The target is sporulation initiation phosphotransferase F, a bacterial protein.

Target sequence: MRVLIVDDDEQIRALLQEVMEWAGFNVAVAENGRVAMRLQEQRPADLVITDLIMPEQEGLETITSLKRIYKDIKIIAISGGGRIGPEAYLPAALELGADRIFSKPFDVQEIVDAVKALLEMP

The binder is a 123-residue nanobody with this starting sequence: EVQLVESGGGLVQPGGSLRLSCAASGFLFGYAYMSWVRQAPGKGLEWVAVIDLLGDKIDYVDSVKGRFTISRDNAKKSLYLQMNSLRAEDTAVYYCARTFLFTREINEVKMVRGQGTLVTVSS

Structure prediction before any mutation:
């Protein structure tokens, strides 16, 4: 199973990559939505974990683009809140097709459990 | 680079106390589950304690319950083990370890740990 991680924060990308690889997933990382769309076209992931607040292409736009092109893709949205907090962005992410949402700081164990549940793994 | 540096070990009499410290660097300390594991002479690694991200959830191996206290200070990126009522059987090299799960299990391949600090409990 392949996971794509999209976050402009290098430390969060490194953390999530290490956690997902530790859990046994193949992982690709992208610093923004534009890179993410390119990587997805090259080697489609089964699940995407995306931050909502990013330069270049924001996470909500990334969710919309992914769901339009990849009908069965699973999406976990994460938000650190920006100026107005995660409460402003997370409901919109669900409305646009995110399958699960988390706020920063998150519990990496809960993220792993959510990935396994969405990919229907034991 | 990820580093864990343990300190505070030494020689202590039975019934005595020691406080172990672990300084962490090179990773998001506040996002990690942390544990103490130990290795007695001639034996394998034994899990001792685990603590969650904020210190709300804690577990211990039965043999140290009531005597040892794990704690963390996320601002200082530090993990601690207060060891009271020490026994000869507590003699071991103690390791600070980073994990991504709240678990009693040891994964030596994926576990990140320091070089350890020796605790000797002897008359």
């Amino acid at each position: 199973m392949r996971v794509l991680i999209v976050d402009d924060d290098e430390q969060i990308r490194a953390l999530l990559q290490e956690v997902m690889e530790w859990a046994g997933f193949n992982v690709a990382v992208a610093e923004n939505g534009r890179v993410a769309m390119r990587l997805q076209e090259q080697r489609p992931a089964d699940l995407v974990i995306t931050d909502l607040i990013m330069p270049e292409q924001e996470g909500l736009e990334t969710i919309t683009s992914l769901k339009r092109i990849y009908k069965d893709i699973k999406i976990i949205a994460i938000s650190g809140g920006g100026r107005i907090g995660p409460e402003a962005y997370l409901p919109a992410a669900l409305e646009l097709g995110a399958d699960r949402i988390f706020s920063k700081p998150f519990d990496v164990q809960e993220i792993v459990d959510a990935v396994k549940a969405l990919l229907e793994m034991p | 680079e990820v580093q864990l540096v343990e300190s505070g070990g030494g020689l202590v009499q039975p019934g005595g106390s020691l406080r172990l410290s672990c300084a962490a660097s090179g990773f998001l300390f506040g996002y990690a589950y942390m544990s103490w594991v130990r290795q007695a002479p001639g034996k394998g690694l034994e899990w001792v304690a685990v603590i969650d991200l904020l210190g709300d959830k804690i577990d211990y191996v039965d043999s140290v319950k009531g005597r040892f206290t794990i704690s963390r200070d996320n601002a200082k990126k530090s993990l601690y083990l207060q060891m009271n009522s020490l026994r000869a059987e507590d003699t071991a090299v103690y390791y600070c370890a980073r994990t991504f799960l709240f678990t009693r299990e040891i994964n030596e391949v994926k576990m990140v740990r320091g070089q350890g600090t020796l605790v000797t409990v002897s008359s």

The site joins two stretches of the target. One is helical and presents Gln11, Ile12, Leu15, Glu18, Val19 and Trp22. The other runs through loop residues Lys104, Pro105, Phe106 and Asp107 into helical Val108 and Gln109.

All structures and binding effects here are computed, not measured. Each variant is made from the baseline, the best design so far, and ranked against it. Numbering is sequential along each chain and follows no antibody scheme.

The first variant, p.Phe100Pro in the binder's CDR3 loop, ranks worse. Phe100 lies against the target's Glu18, Val19, Trp22 and Val108, bridging both stretches of the site. The proline variant cannot be placed reliably, but its small ring probably fails to fill that space and may also distort the loop.

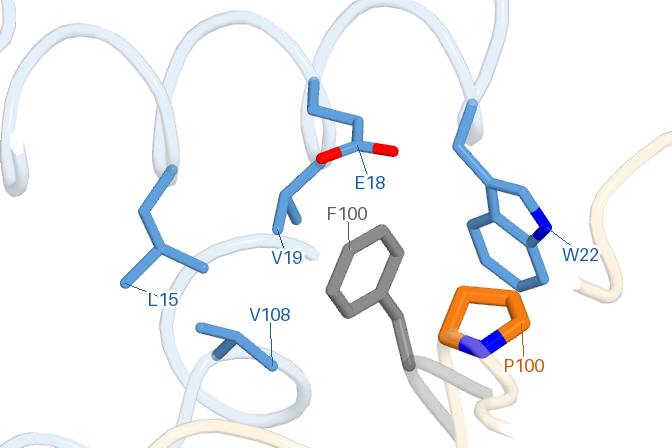
The p.Phe100Pro variant is overlaid on the baseline pose, with the old side chain gray, the new one orange, and target Leu15, Glu18, Val19, Trp22 and Val108 blue. Dashes in these pictures mark polar contacts in a single prediction; the description keeps to bonds found in a majority of the models.

In CDR1, p.Tyr33Ile also ranks worse. The tyrosine hydrogen-bonds to target Asp107 and rests against both that residue and Gln109. An isoleucine side chain is shorter and cannot form a hydrogen bond, which is a plausible cause, although the variant's position on the target is uncertain.

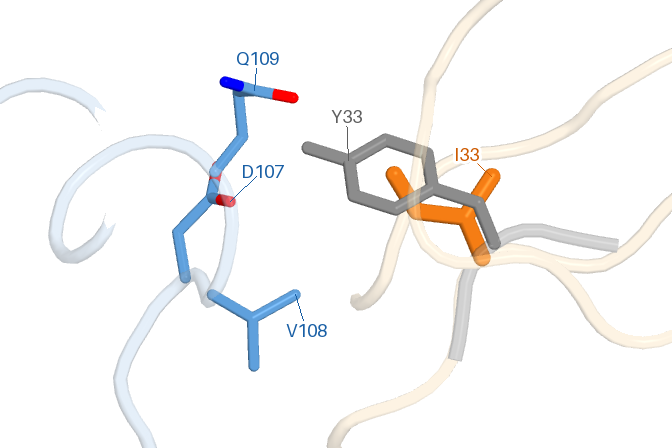
The p.Tyr33Ile edit appears with target Asp107, Val108 and Gln109.

Back in CDR3, p.Phe100Ser ranks below the baseline. No dependable pose emerges once the ring touching target Glu18, Val19, Trp22 and Val108 gives way to a small polar group. Serine lacks proline's backbone constraints, so the two results together suggest that lost hydrophobic bulk is the shared problem.

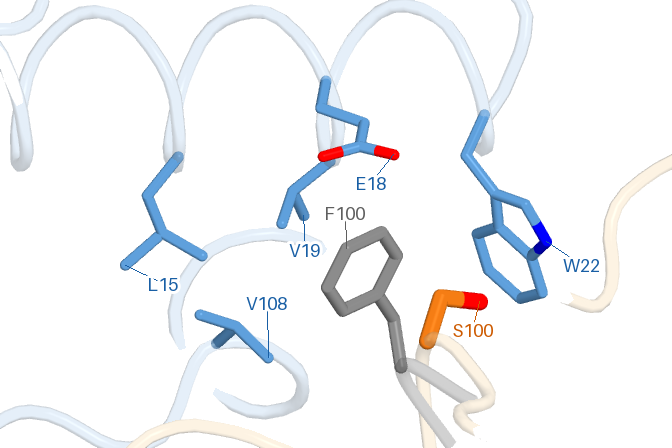
The p.Phe100Ser variant is laid onto the baseline pose beside target Leu15, Glu18, Val19, Trp22 and Val108.

Two positions along, p.Phe102Gln gives a worse ranking. Binder Phe102 hydrogen-bonds to target Gln109 through its backbone, something glutamine could do in principle, yet the variant has no well-defined placement. The contact alone does not explain this; the ring may help organize CDR3.

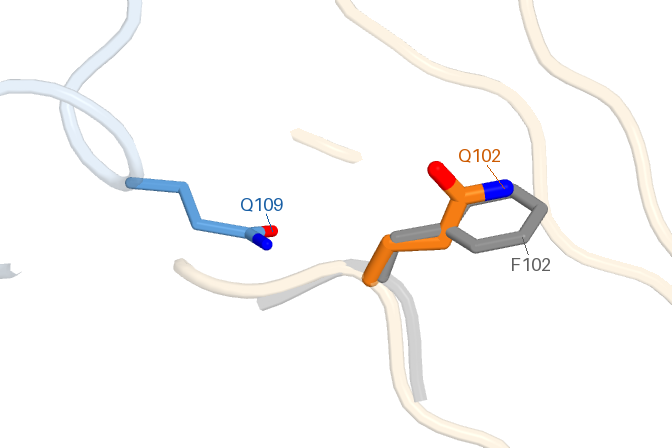
The p.Phe102Gln edit is shown next to target Gln109.

With p.Phe102Gly, the design again ranks worse. The modelled complex is too uncertain to show whether the backbone bond to target Gln109 survives. Glycine adds flexibility and, like glutamine, removes the ring, which fits the idea that a side chain can matter by holding its backbone in place.

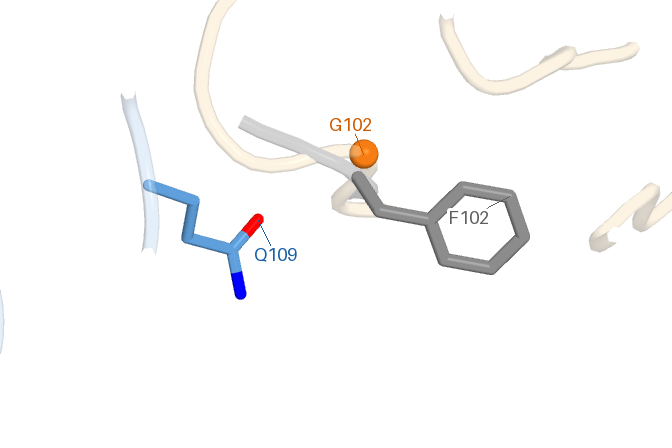
The p.Phe102Gly variant is superimposed on the baseline pose near target Gln109.

The CDR3 edit p.Arg98Tyr ranks worse than the baseline. Arg98 forms a salt bridge with target Glu18, pairing opposite charges along the helix. Tyrosine is large but neutral, so the missing charge is the likely cost, though there is no trustworthy pose to inspect.

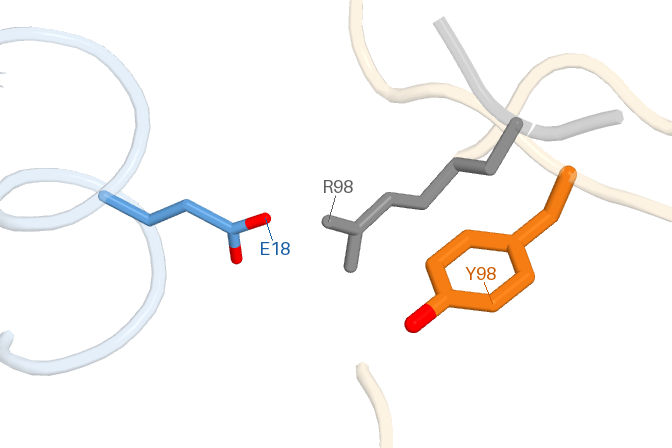
The p.Arg98Tyr edit is drawn with target Glu18.

Placing an acid in CDR1 with p.Tyr33Asp ranks worse. It removes the tyrosine that bonds to target Asp107 and touches Gln109, and leaves the binding geometry unresolved. Repulsion between the two aspartates could contribute, but neutral isoleucine also loses here, so the absence of tyrosine may be enough.

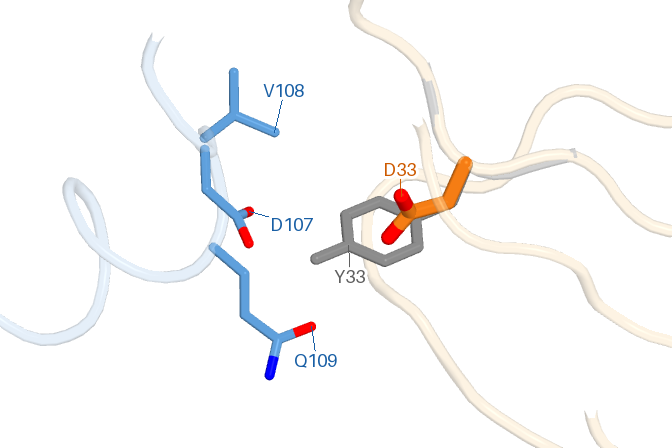
The p.Tyr33Asp variant is overlaid on the baseline pose with target Asp107, Val108 and Gln109.

In CDR2, p.Leu53His ranks far better and becomes the baseline. Both the old leucine and the new histidine sit against target Asp107, so the contacts do not account for so large a gain. One reading is that a polar ring suits a carboxylate neighbor better than a purely hydrocarbon side chain does, although no new hydrogen bond appears.

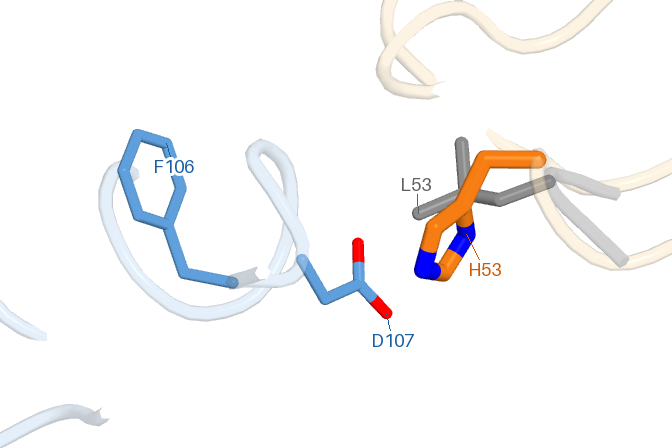
The p.Leu53His edit appears beside target Phe106 and Asp107.

On this His53 background, p.Arg98Thr ranks far worse. Threonine is short and uncharged, so it cannot reproduce arginine's salt bridge to target Glu18, and the nanobody no longer settles into a credible pose. A small replacement has now lost as well as a bulky one, which points toward charge.

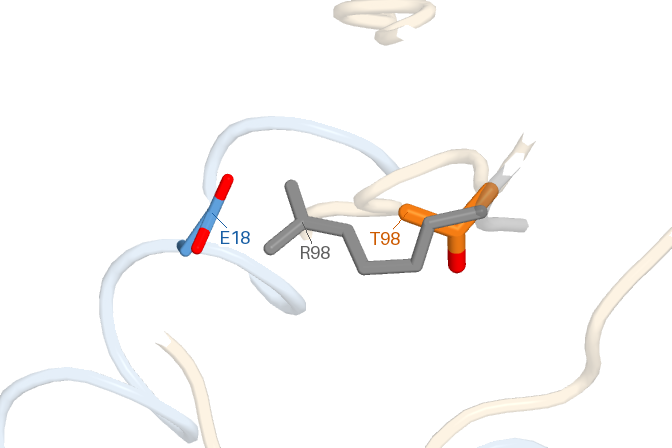
The p.Arg98Thr variant is laid onto the baseline pose next to target Glu18.

Editing the CDR2 position again, p.His53Lys comes out far worse. Histidine lies against target Asp107, whereas the lysine variant cannot be positioned with confidence. Lysine looks like a natural partner for an aspartate, so the result suggests that positive charge is not sufficient here and that histidine's compact shape matters.

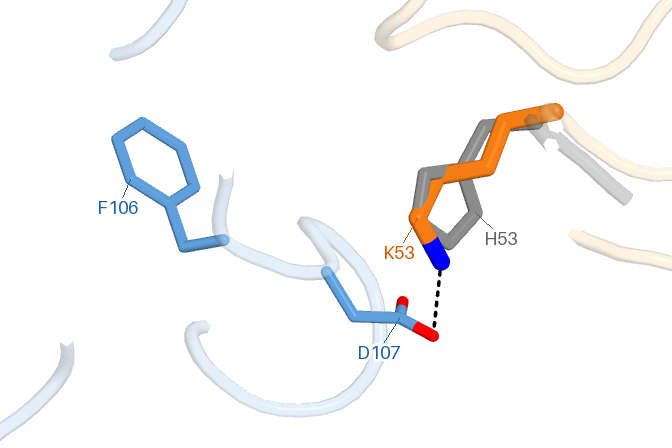
The p.His53Lys edit is shown with target Phe106 and Asp107.

Late in CDR3, p.Lys110Phe ranks better and is carried forward with His53. The lysine touches target Trp22 and hydrogen-bonds to its backbone, while the phenylalanine makes no consistent contact with the target. Binder Phe100 also loses a contact that it has with target Leu15 in the preceding baseline. These losses do not explain an improvement, and an effect on the loop's own shape is only a possibility.

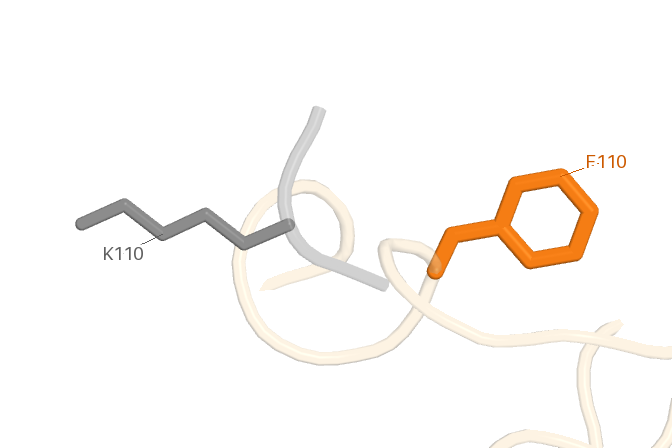
For p.Lys110Phe, the previous binder is laid onto the new pose, with no target residue near enough to draw.

The conservative CDR3 edit p.Leu101Ile ranks about the same, and the baseline keeps leucine. In that baseline, Leu101 touches target Trp22; isoleucine retains this contact and also reaches Gln109. Either branched hydrophobic side chain seems to fit, and an added contact need not mean a better design.

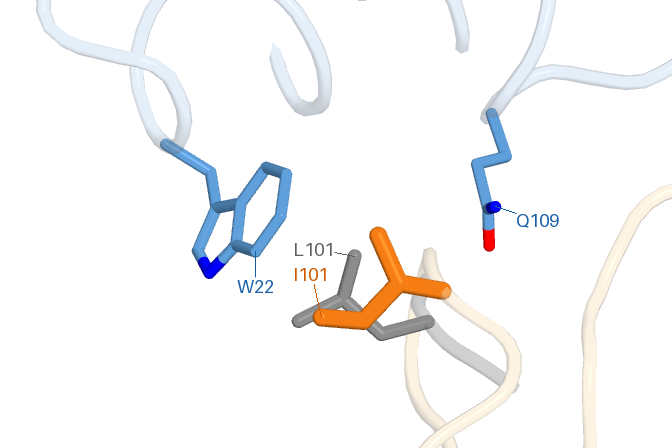
The p.Leu101Ile edit is drawn beside target Trp22 and Gln109.

A far worse ranking follows from p.Tyr31Lys in CDR1. Tyr31 covers a hydrophobic patch formed by target Ile12, Leu15, Pro105 and Phe106, where helix and loop meet. The lysine variant's placement is unreliable, but a flexible, charged side chain is probably a poor substitute for a broad ring on this surface.

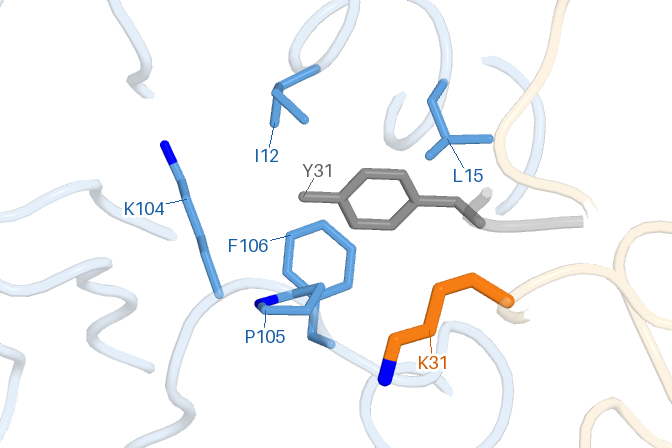
The p.Tyr31Lys edit appears among target Ile12, Leu15, Lys104, Pro105 and Phe106.

Next door, p.Ala32Ile ranks better and joins His53 and Phe110 in the baseline. Alanine has no lasting contact with the target, while isoleucine extends to target Leu15. Binder Leu28 and Tyr31 already touch that leucine, so the larger side chain plausibly fills out an existing hydrophobic cluster.

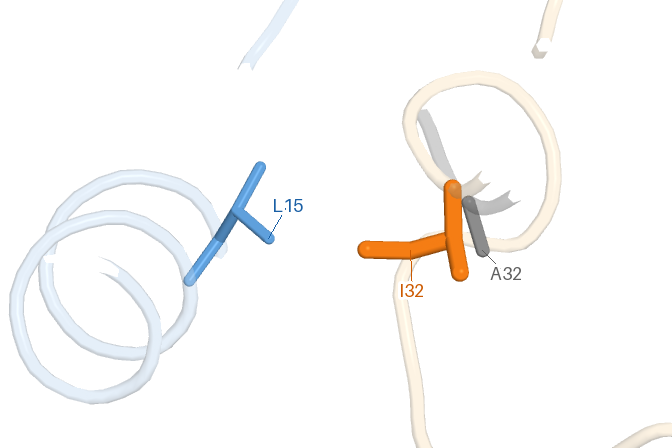
The p.Ala32Ile edit is shown with target Leu15.

In CDR3, p.Phe100Leu ranks far worse. Leucine still meets target Val19 and Trp22 but gives up phenylalanine's contacts with Glu18 and Val108. Taken with proline and serine, this suggests that hydrophobic character alone is insufficient, and that the position needs the ring's reach to span both stretches of the site.

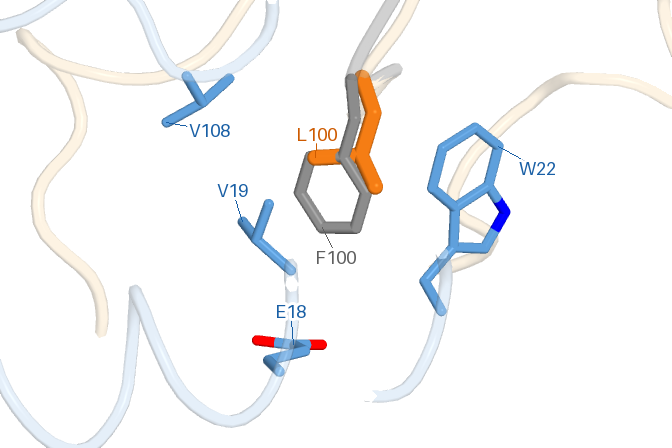
The p.Phe100Leu edit is drawn with target Glu18, Val19, Trp22 and Val108.

The variant carrying p.Arg98Gln ranks far worse too. The salt bridge to target Glu18 disappears, and glutamine finds no stable target contact in its place. Even a fairly long polar side chain fails to substitute, so arginine's charge, perhaps together with its length, best explains the results at this position.

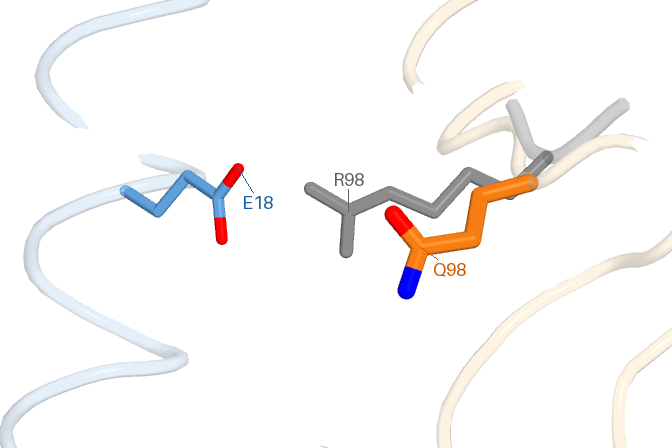
The p.Arg98Gln edit appears next to target Glu18.

Exchanging one ring for another, p.Tyr31His ranks worse. Histidine stays against target Leu15, Pro105 and Phe106 but no longer touches Ile12. Being smaller and more polar than tyrosine, it probably covers the hydrophobic patch less well, in keeping with the result for lysine.

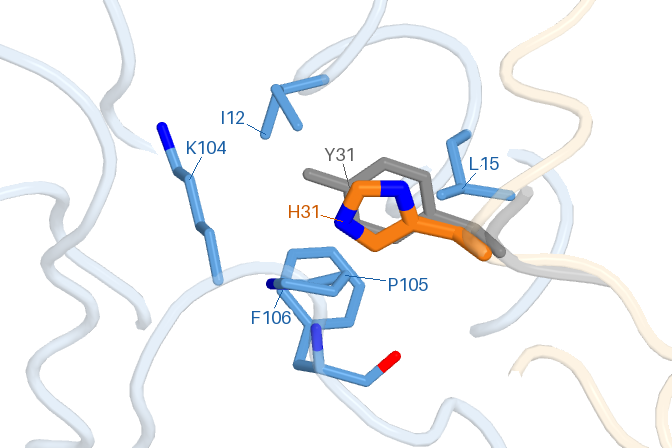
The p.Tyr31His edit is shown among target Ile12, Leu15, Lys104, Pro105 and Phe106.

With p.Tyr33Leu, the ranking is worse than the baseline's. Tyrosine's hydrogen bond to target Asp107 and its packing against Asp107 and Gln109 give way to glancing contact with Asp107 and Val108. Elsewhere, binder Phe110 gains contact with target Trp22, evidently without making up the difference. As with isoleucine and aspartate, the likely cost is losing a long ring tipped with a hydrogen-bond donor.

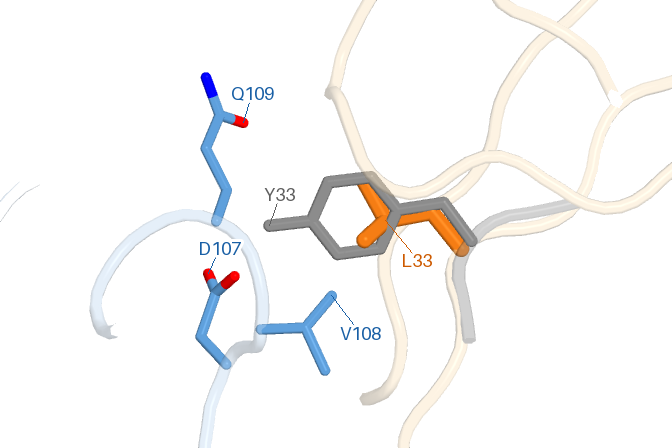
The p.Tyr33Leu edit is drawn beside target Asp107, Val108 and Gln109.

The best design overall is p.Ala32Ile/p.Leu53His/p.Lys110Phe. It ranks far better than the start, and its interface is predicted with confidence.

Final sequence: EVQLVESGGGLVQPGGSLRLSCAASGFLFGYIYMSWVRQAPGKGLEWVAVIDHLGDKIDYVDSVKGRFTISRDNAKKSLYLQMNSLRAEDTAVYYCARTFLFTREINEVFMVRGQGTLVTVSS

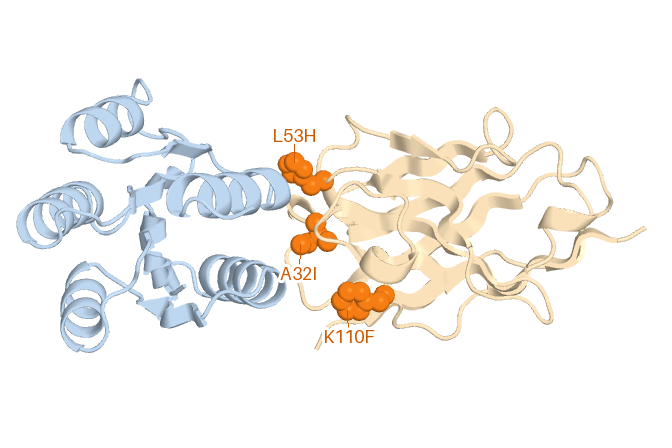
The whole final complex shows the target in pale blue and the binder in pale orange, with the side chains changed by p.Ala32Ile/p.Leu53His/p.Lys110Phe as orange spheres.

Against this target, the predictions favor a binder with large aromatic side chains spanning the two stretches of the site. Binder Tyr31 covers target Ile12, Leu15, Pro105 and Phe106, while binder Phe100 links target Glu18, Val19 and Trp22 to Val108. Aliphatic residues surround these rings. Isoleucine is preferred to alanine at binder position 32, beside target Leu15, and leucine or isoleucine serves at position 101, beside target Trp22. Binder Leu28 also lies along the helix, though no variant tests it.

The target's acidic residues call for particular partners: the binder's Arg98 for a salt bridge to Glu18, its Tyr33 for a hydrogen bond to Asp107, and its His53 as a compact polar neighbor for that same aspartate. The predictions also favor phenylalanine at binder position 102, whose backbone bonds to target Gln109, and at position 110, although direct contacts explain neither preference.

For predicted binding, the changes to avoid in the binder are smaller side chains at 100, smaller or charged ones at 31, neutral ones at 98, aliphatic or acidic ones at 33, and loss of the ring at 102. At 53, histidine is favored over both leucine and lysine, even though lysine's charge would seem to match the target.